# A minibinder for the helix-turn-helix domain of MurR

A methionine projects from a helix of the target, offering a flexible, nonpolar side chain close to a threonine, a glutamate and an arginine. The target is the rpiR-type helix-turn-helix domain of MurR, a transcriptional regulator from Escherichia coli, and its partner here is a helical minibinder of 83 residues. All structures and binding outcomes below are computed, and none has been checked by experiment.

Target sequence: MLYLTKISNAGSEFTENEQKIADFLQANVSELQSVSSRQMAKQLGISQSSIVKFAQKLGAQGFTELRMALIGEYSAS

Starting binder: SNEEIAKEIAKEAMKAMRKGFSKEAIKNTKKMLDKGGLKALSIIMNVVADDQDDEFRKLVKNQLKDEENAKYLYKAFKKEISQ

In the starting model, the methionine, target M68, is surrounded by binder F21, M32, I44 and V47. The binder's S22 backbone makes a hydrogen bond to target E65, its D51 makes another to target T64, and its D50 forms a salt bridge with target R67. Each round alters the working design, the best variant so far, and its changes are kept only if the result ranks higher. All changes are in the binder.

Round 1. Modelling E55D against the target places it about level with the working design. Position 55, in binder helix 4, makes no lasting contact with the target as either glutamate or aspartate. The change shortens the side chain while preserving its charge, and it is not kept.

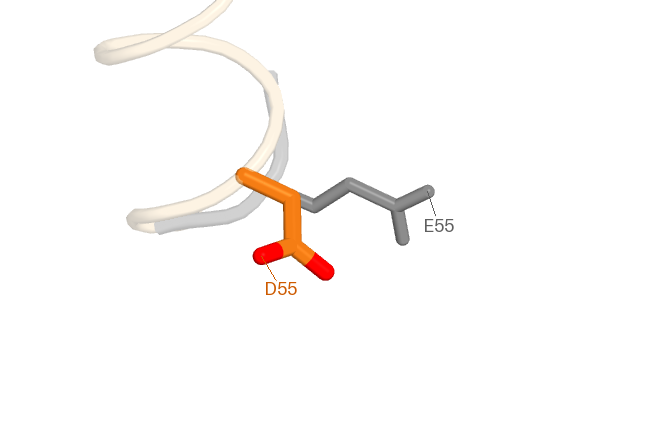
The E55D site, with no target residue near enough to draw; close-ups show the old side chain in gray, the new one in orange and target residues in blue. These views use one predicted model apiece and draw its polar contacts as dashes; the text goes by what most predictions agree on, which may be fewer bonds.

Round 2. Given A25S and N46I, the variant is expected to surpass the working design in binding the target. In binder helix 2, A25 rests against target E65. Serine preserves that contact and adds a hydrogen bond, a natural pairing of hydroxyl and carboxylate, and binder S22 gains a further bond to the same glutamate. In helix 3, I46 just grazes target Q33, where asparagine had no steady partner. The bonds around E65 are a plausible source of the gain, but the two changes are not tested separately. Both are carried forward.

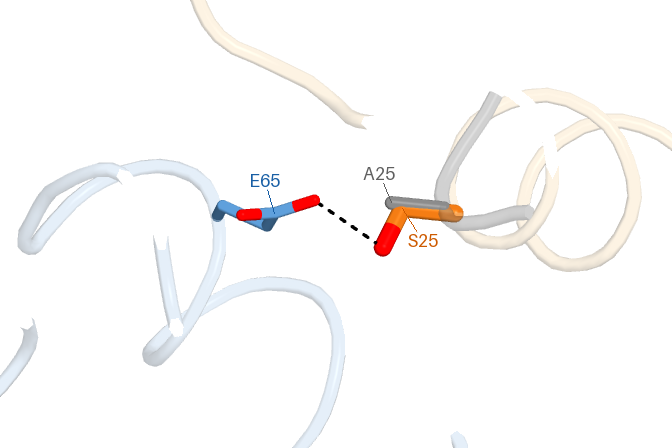
The A25S change beside target E65.

Round 3. After G20A, F21M and N62S, the predicted affinity is about the same. The ring of F21, in a binder loop, spans target T64, E65 and M68, whereas methionine reaches only the last two. Next door, A20 settles against T64, where glycine only brushed target Q61 and E65, so one contact may replace the other. Binder position 62 stays out of the interface. Elsewhere, binder V47 gains contact with target Q33 and a backbone hydrogen bond to R67, while binder M32 leaves M68. The working design stands.

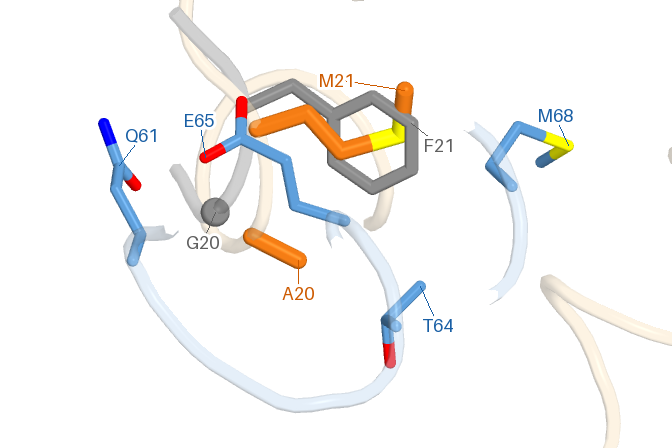
F21M and G20A with target Q61, T64, E65 and M68.

Round 4. The computed binding outcome for S42K and I43T, compared with the working design, is a wash. In binder helix 3, I43 touches target Q33 and I71, and the smaller threonine retains only I71. Position 42 has no steady partner before or after. Binder V47 picks up Q33 and binder D51 leans on target T64, which may make up for the lost contact. Neither change is kept.

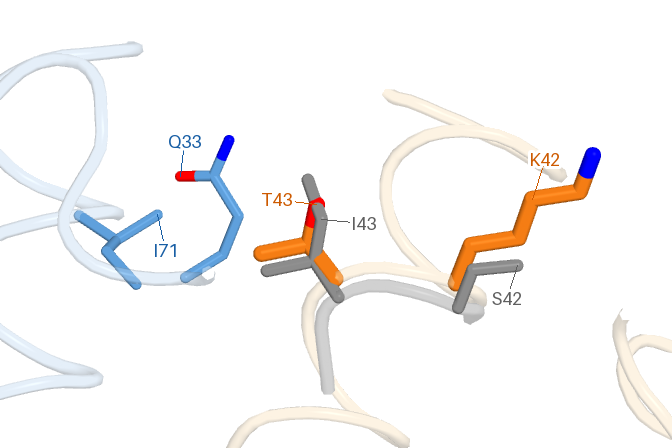
I43T and S42K with target Q33 and I71.

Round 5. The bottom line on S22L, I44V and V47Y is far poorer predicted binding. The variant has no reliable placement on the target, so only the old contacts can guide an explanation. Leucine removes the S22 hydroxyl beside target E65, valine shortens a side chain that lies against target M68, and tyrosine puts a large ring where V47 fits against target R67 and M68. Any of the three could be responsible, and all are discarded.

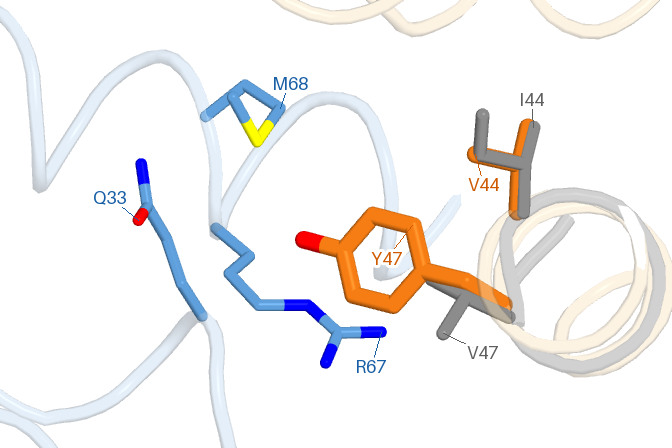
V47Y and I44V with target Q33, R67 and M68, the old binder laid onto the new pose.

Round 6. Modelling G20S, V47F and D50T places the variant far below the working design. Again, no dependable complex emerges. Binder D50 normally sits against target S36 and pairs with R67, and neutral threonine cannot form that salt bridge. Phenylalanine may crowd the space that V47 occupies beside R67 and M68, while serine adds a side chain near target Q61 and E65. Both aromatic replacements of V47 accompany large losses, which suggests limited room without proving it. The changes are dropped.

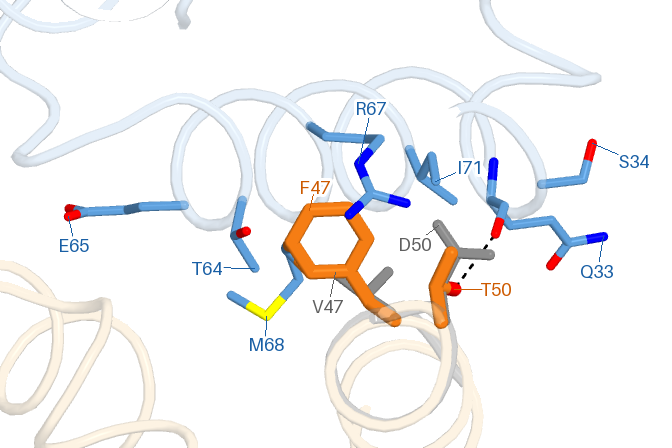
V47F and D50T with target residues including Q33, T64, R67 and M68, the old binder laid onto the new pose.

Round 7. Given F21M and K35S, the variant is expected to fall short of the working design in binding. Methionine at binder position 21 again misses target T64, and position 35 makes no regular contact in either form. As in round 3, binder V47 gains its contacts with target Q33 and R67 and binder M32 leaves M68; here binder I43 also loses Q33. This time there is no A20 to cover T64, which may explain the different result, although F21M is never tested alone. Neither change is kept.

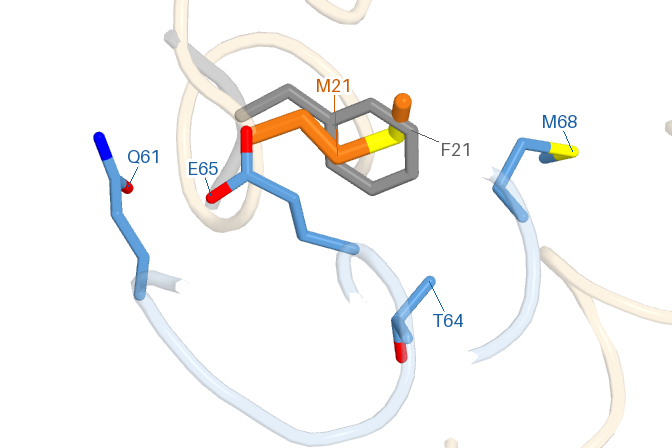
F21M with target Q61, T64, E65 and M68.

Round 8. After T29L and D50K, the predicted affinity is far lower. The model cannot place this binder with any certainty. Lysine puts a positive charge where D50 paired with target R67, and target R38 is also nearby, so attraction probably gives way to repulsion. Leucine also enlarges binder position 29, which lies against target M68 in the working design, and it may share the blame. Both changes are discarded.

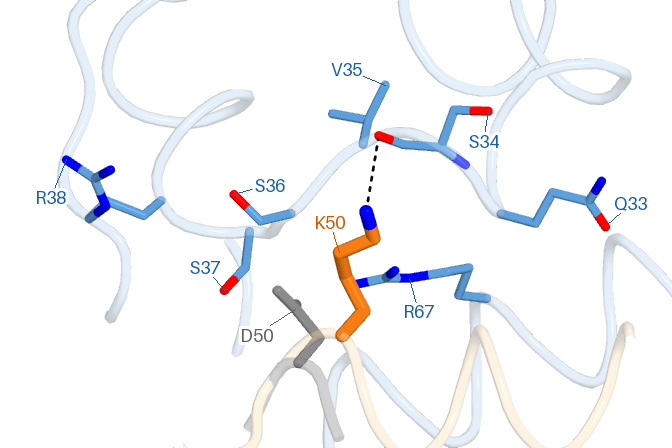
D50K with target residues including S36, S37, R38 and R67.

Round 9. For T29V and E55D, the predicted binding outcome is a draw with the working design. Valine has nearly the shape of threonine and maintains the contact with target M68, suggesting that the hydroxyl at binder position 29 is dispensable. D55 remains outside the interface. Binder V47 gains target Q33 as I43 lets go of it, and binder M32 slips off M68. The working design is unchanged.

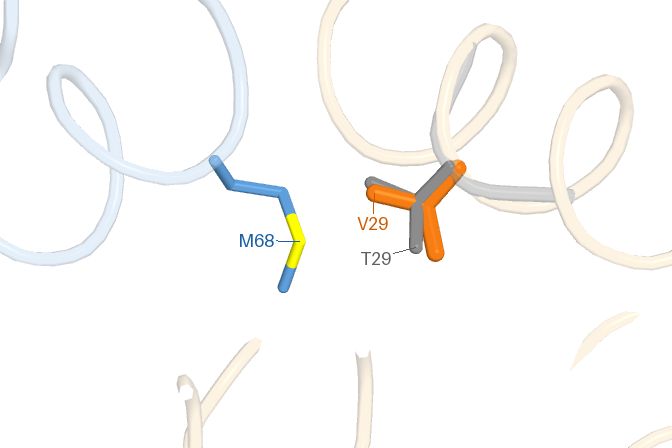
T29V beside target M68.

Round 10. The verdict on V48H is much poorer predicted binding. V48, in binder helix 3, only skims target T64 and M68, and histidine retains just the light touch on T64. The effects spread further: binder T29 loses target M68, M32 loses G72, and I43 loses Q33. New links from binder V47, D51 and D54 to target Q33, S37 and R38, respectively, do not compensate. The larger, more polar ring probably shifts how the binder sits, so even a position with little direct contact can be sensitive. Valine stays.

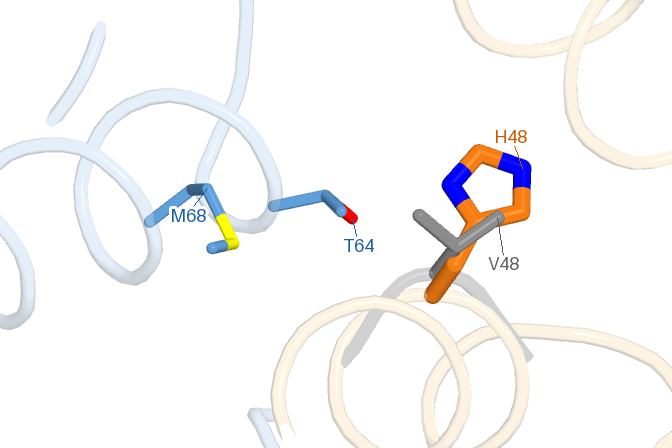
V48H with target T64 and M68.

Round 11. Modelling I5L, D66K and Y72D places the variant roughly level with the working design. These positions lie in binder helix 1, a loop and helix 5, and none engages the target before or after. Binder I43 loses target Q33, with little apparent effect. Even a charge reversal seems tolerated away from the interface, but nothing is carried forward.

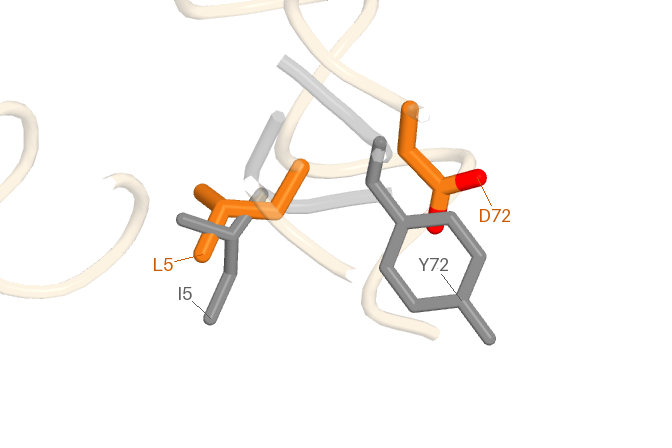
I5L and Y72D, with no target residue near enough to draw.

Round 12. Given I46M and K61E, the variant is expected to bind about as well as the working design. Methionine gives up the faint contact of I46 with target Q33, and position 61, in binder helix 4, has no steady partner with either charge. Binder D50 rests more closely on target R67, and binder D54 forms a salt bridge with target R38. These additions bring no clear predicted benefit, and the changes are set aside.

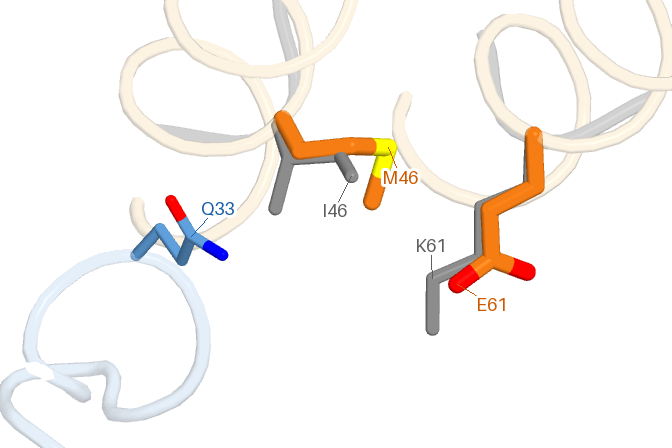
I46M and K61E with target Q33.

Round 13. After D51E, the predicted affinity is slightly higher. Aspartate at this position in binder helix 3 forms a hydrogen bond with target T64. Glutamate, longer by one methylene group, bonds instead to both the backbone and the side chain of target S37. The change stands alone, so the small gain belongs to it, probably because the extra reach brings the carboxylate to better-placed donors. E51 enters the working design.

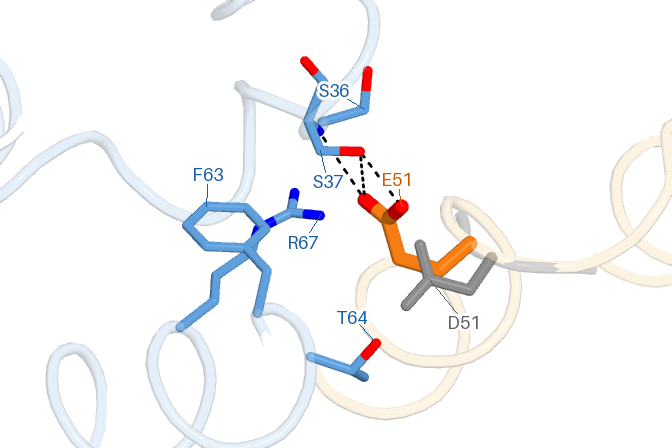
D51E with target S36, S37, F63, T64 and R67.

Round 14. The computed binding outcome for M32L and E51S, against the working design, is a large loss. Serine at binder position 51 lies against target T64 and makes neither of the glutamate's bonds to S37. In helix 2, L32 still meets target G72 but no longer reaches M68. Binder D50 takes over the bonds to S37, and V47 replaces I43 against target Q33, without rescuing the variant. Bonding to S37 thus appears insufficient in itself, though the cost cannot be divided between the changes. Both are rejected.

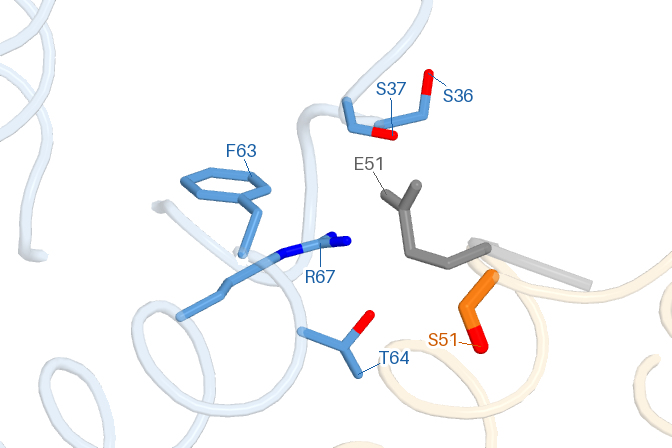
E51S with target S36, S37, F63, T64 and R67.

Round 15. The bottom line on A16I, L41A and I43T is slightly improved predicted binding. As in round 4, binder T43 holds target I71 and releases Q33. Positions 16 and 41, in binder helices 1 and 3, have no lasting target contact in either form. Binder D50 and E51 now nestle against target R67 and S37, respectively. Since I43T brought no gain alongside S42K, altered packing within the binder may contribute, but the contacts do not settle the cause. All three changes are kept.

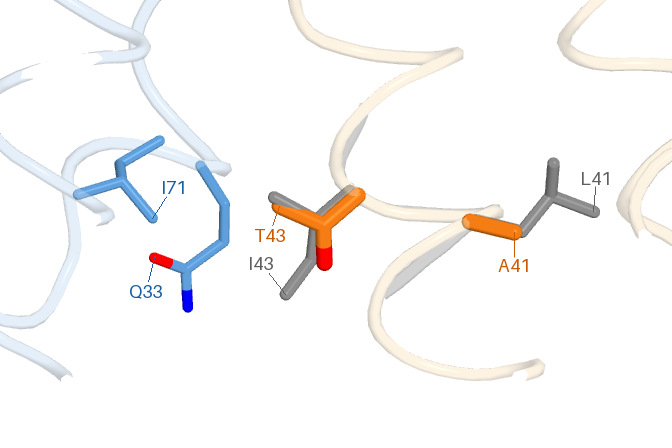
I43T and L41A with target Q33 and I71.

Round 16. Modelling S25A, N28K and E55D places the variant about level with the working design. Alanine still touches target E65 but cannot form the serine's hydrogen bond, and binder S22 loses its extra bond to that glutamate. Binder positions 28 and 55 remain without steady partners. The result casts doubt on those bonds as the sole explanation for round 2, unless the accompanying changes offset their loss. The variant is not adopted.

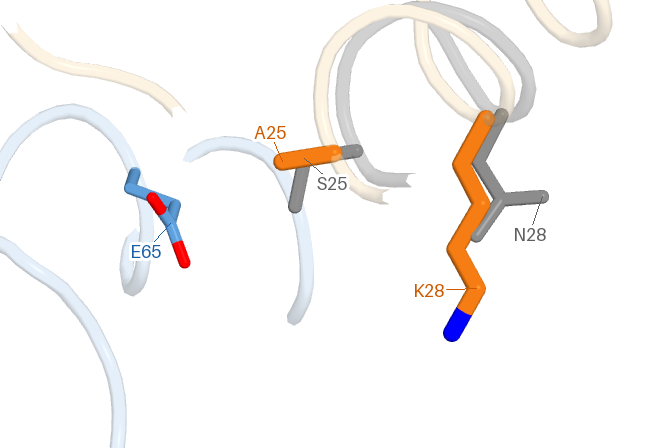
S25A and N28K with target E65.

The best design of the series is the one from round 15. It carries A16I, A25S, L41A, I43T, N46I and D51E, has a confidently modelled interface, and is predicted to bind far better than the start.

Final binder: SNEEIAKEIAKEAMKIMRKGFSKESIKNTKKMLDKGGLKAASTIMIVVADEQDDEFRKLVKNQLKDEENAKYLYKAFKKEISQ

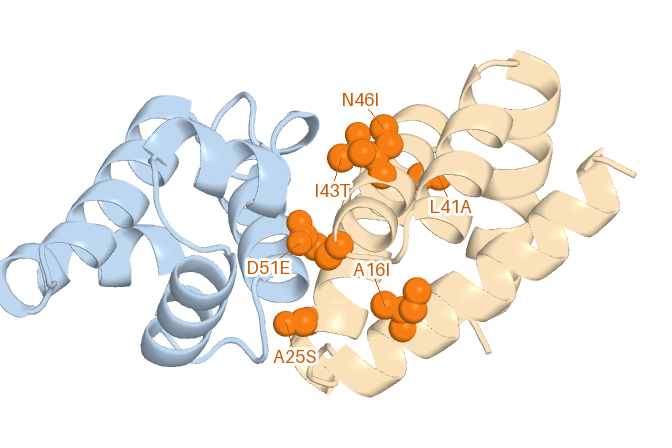
The whole final complex, with the target in pale blue, the binder in pale orange and the side chains that differ from the start as orange spheres.

The predictions favor a close-fitting, largely nonpolar collar around target M68, built from binder F21, T29, M32, I44 and V47. Phenylalanine at 21 also covers target T64, and compact branched residues suit positions 29, 47 and 48. Either threonine or isoleucine at 43 can meet target I71. Beside this collar, they favor two acidic binder residues: aspartate at 50 to pair with target R67, and glutamate at 51 to reach target S37. Serines at 22 and 25 complement target E65, although the value of their side-chain bonds is uncertain.

The clearest thing to avoid is histidine at binder position 48, which causes a large predicted loss by itself. On the weaker evidence of combined changes, the predictions also disfavor aromatic rings at 47, removal or reversal of the charge at 50, and a short serine at 51 together with leucine at 32.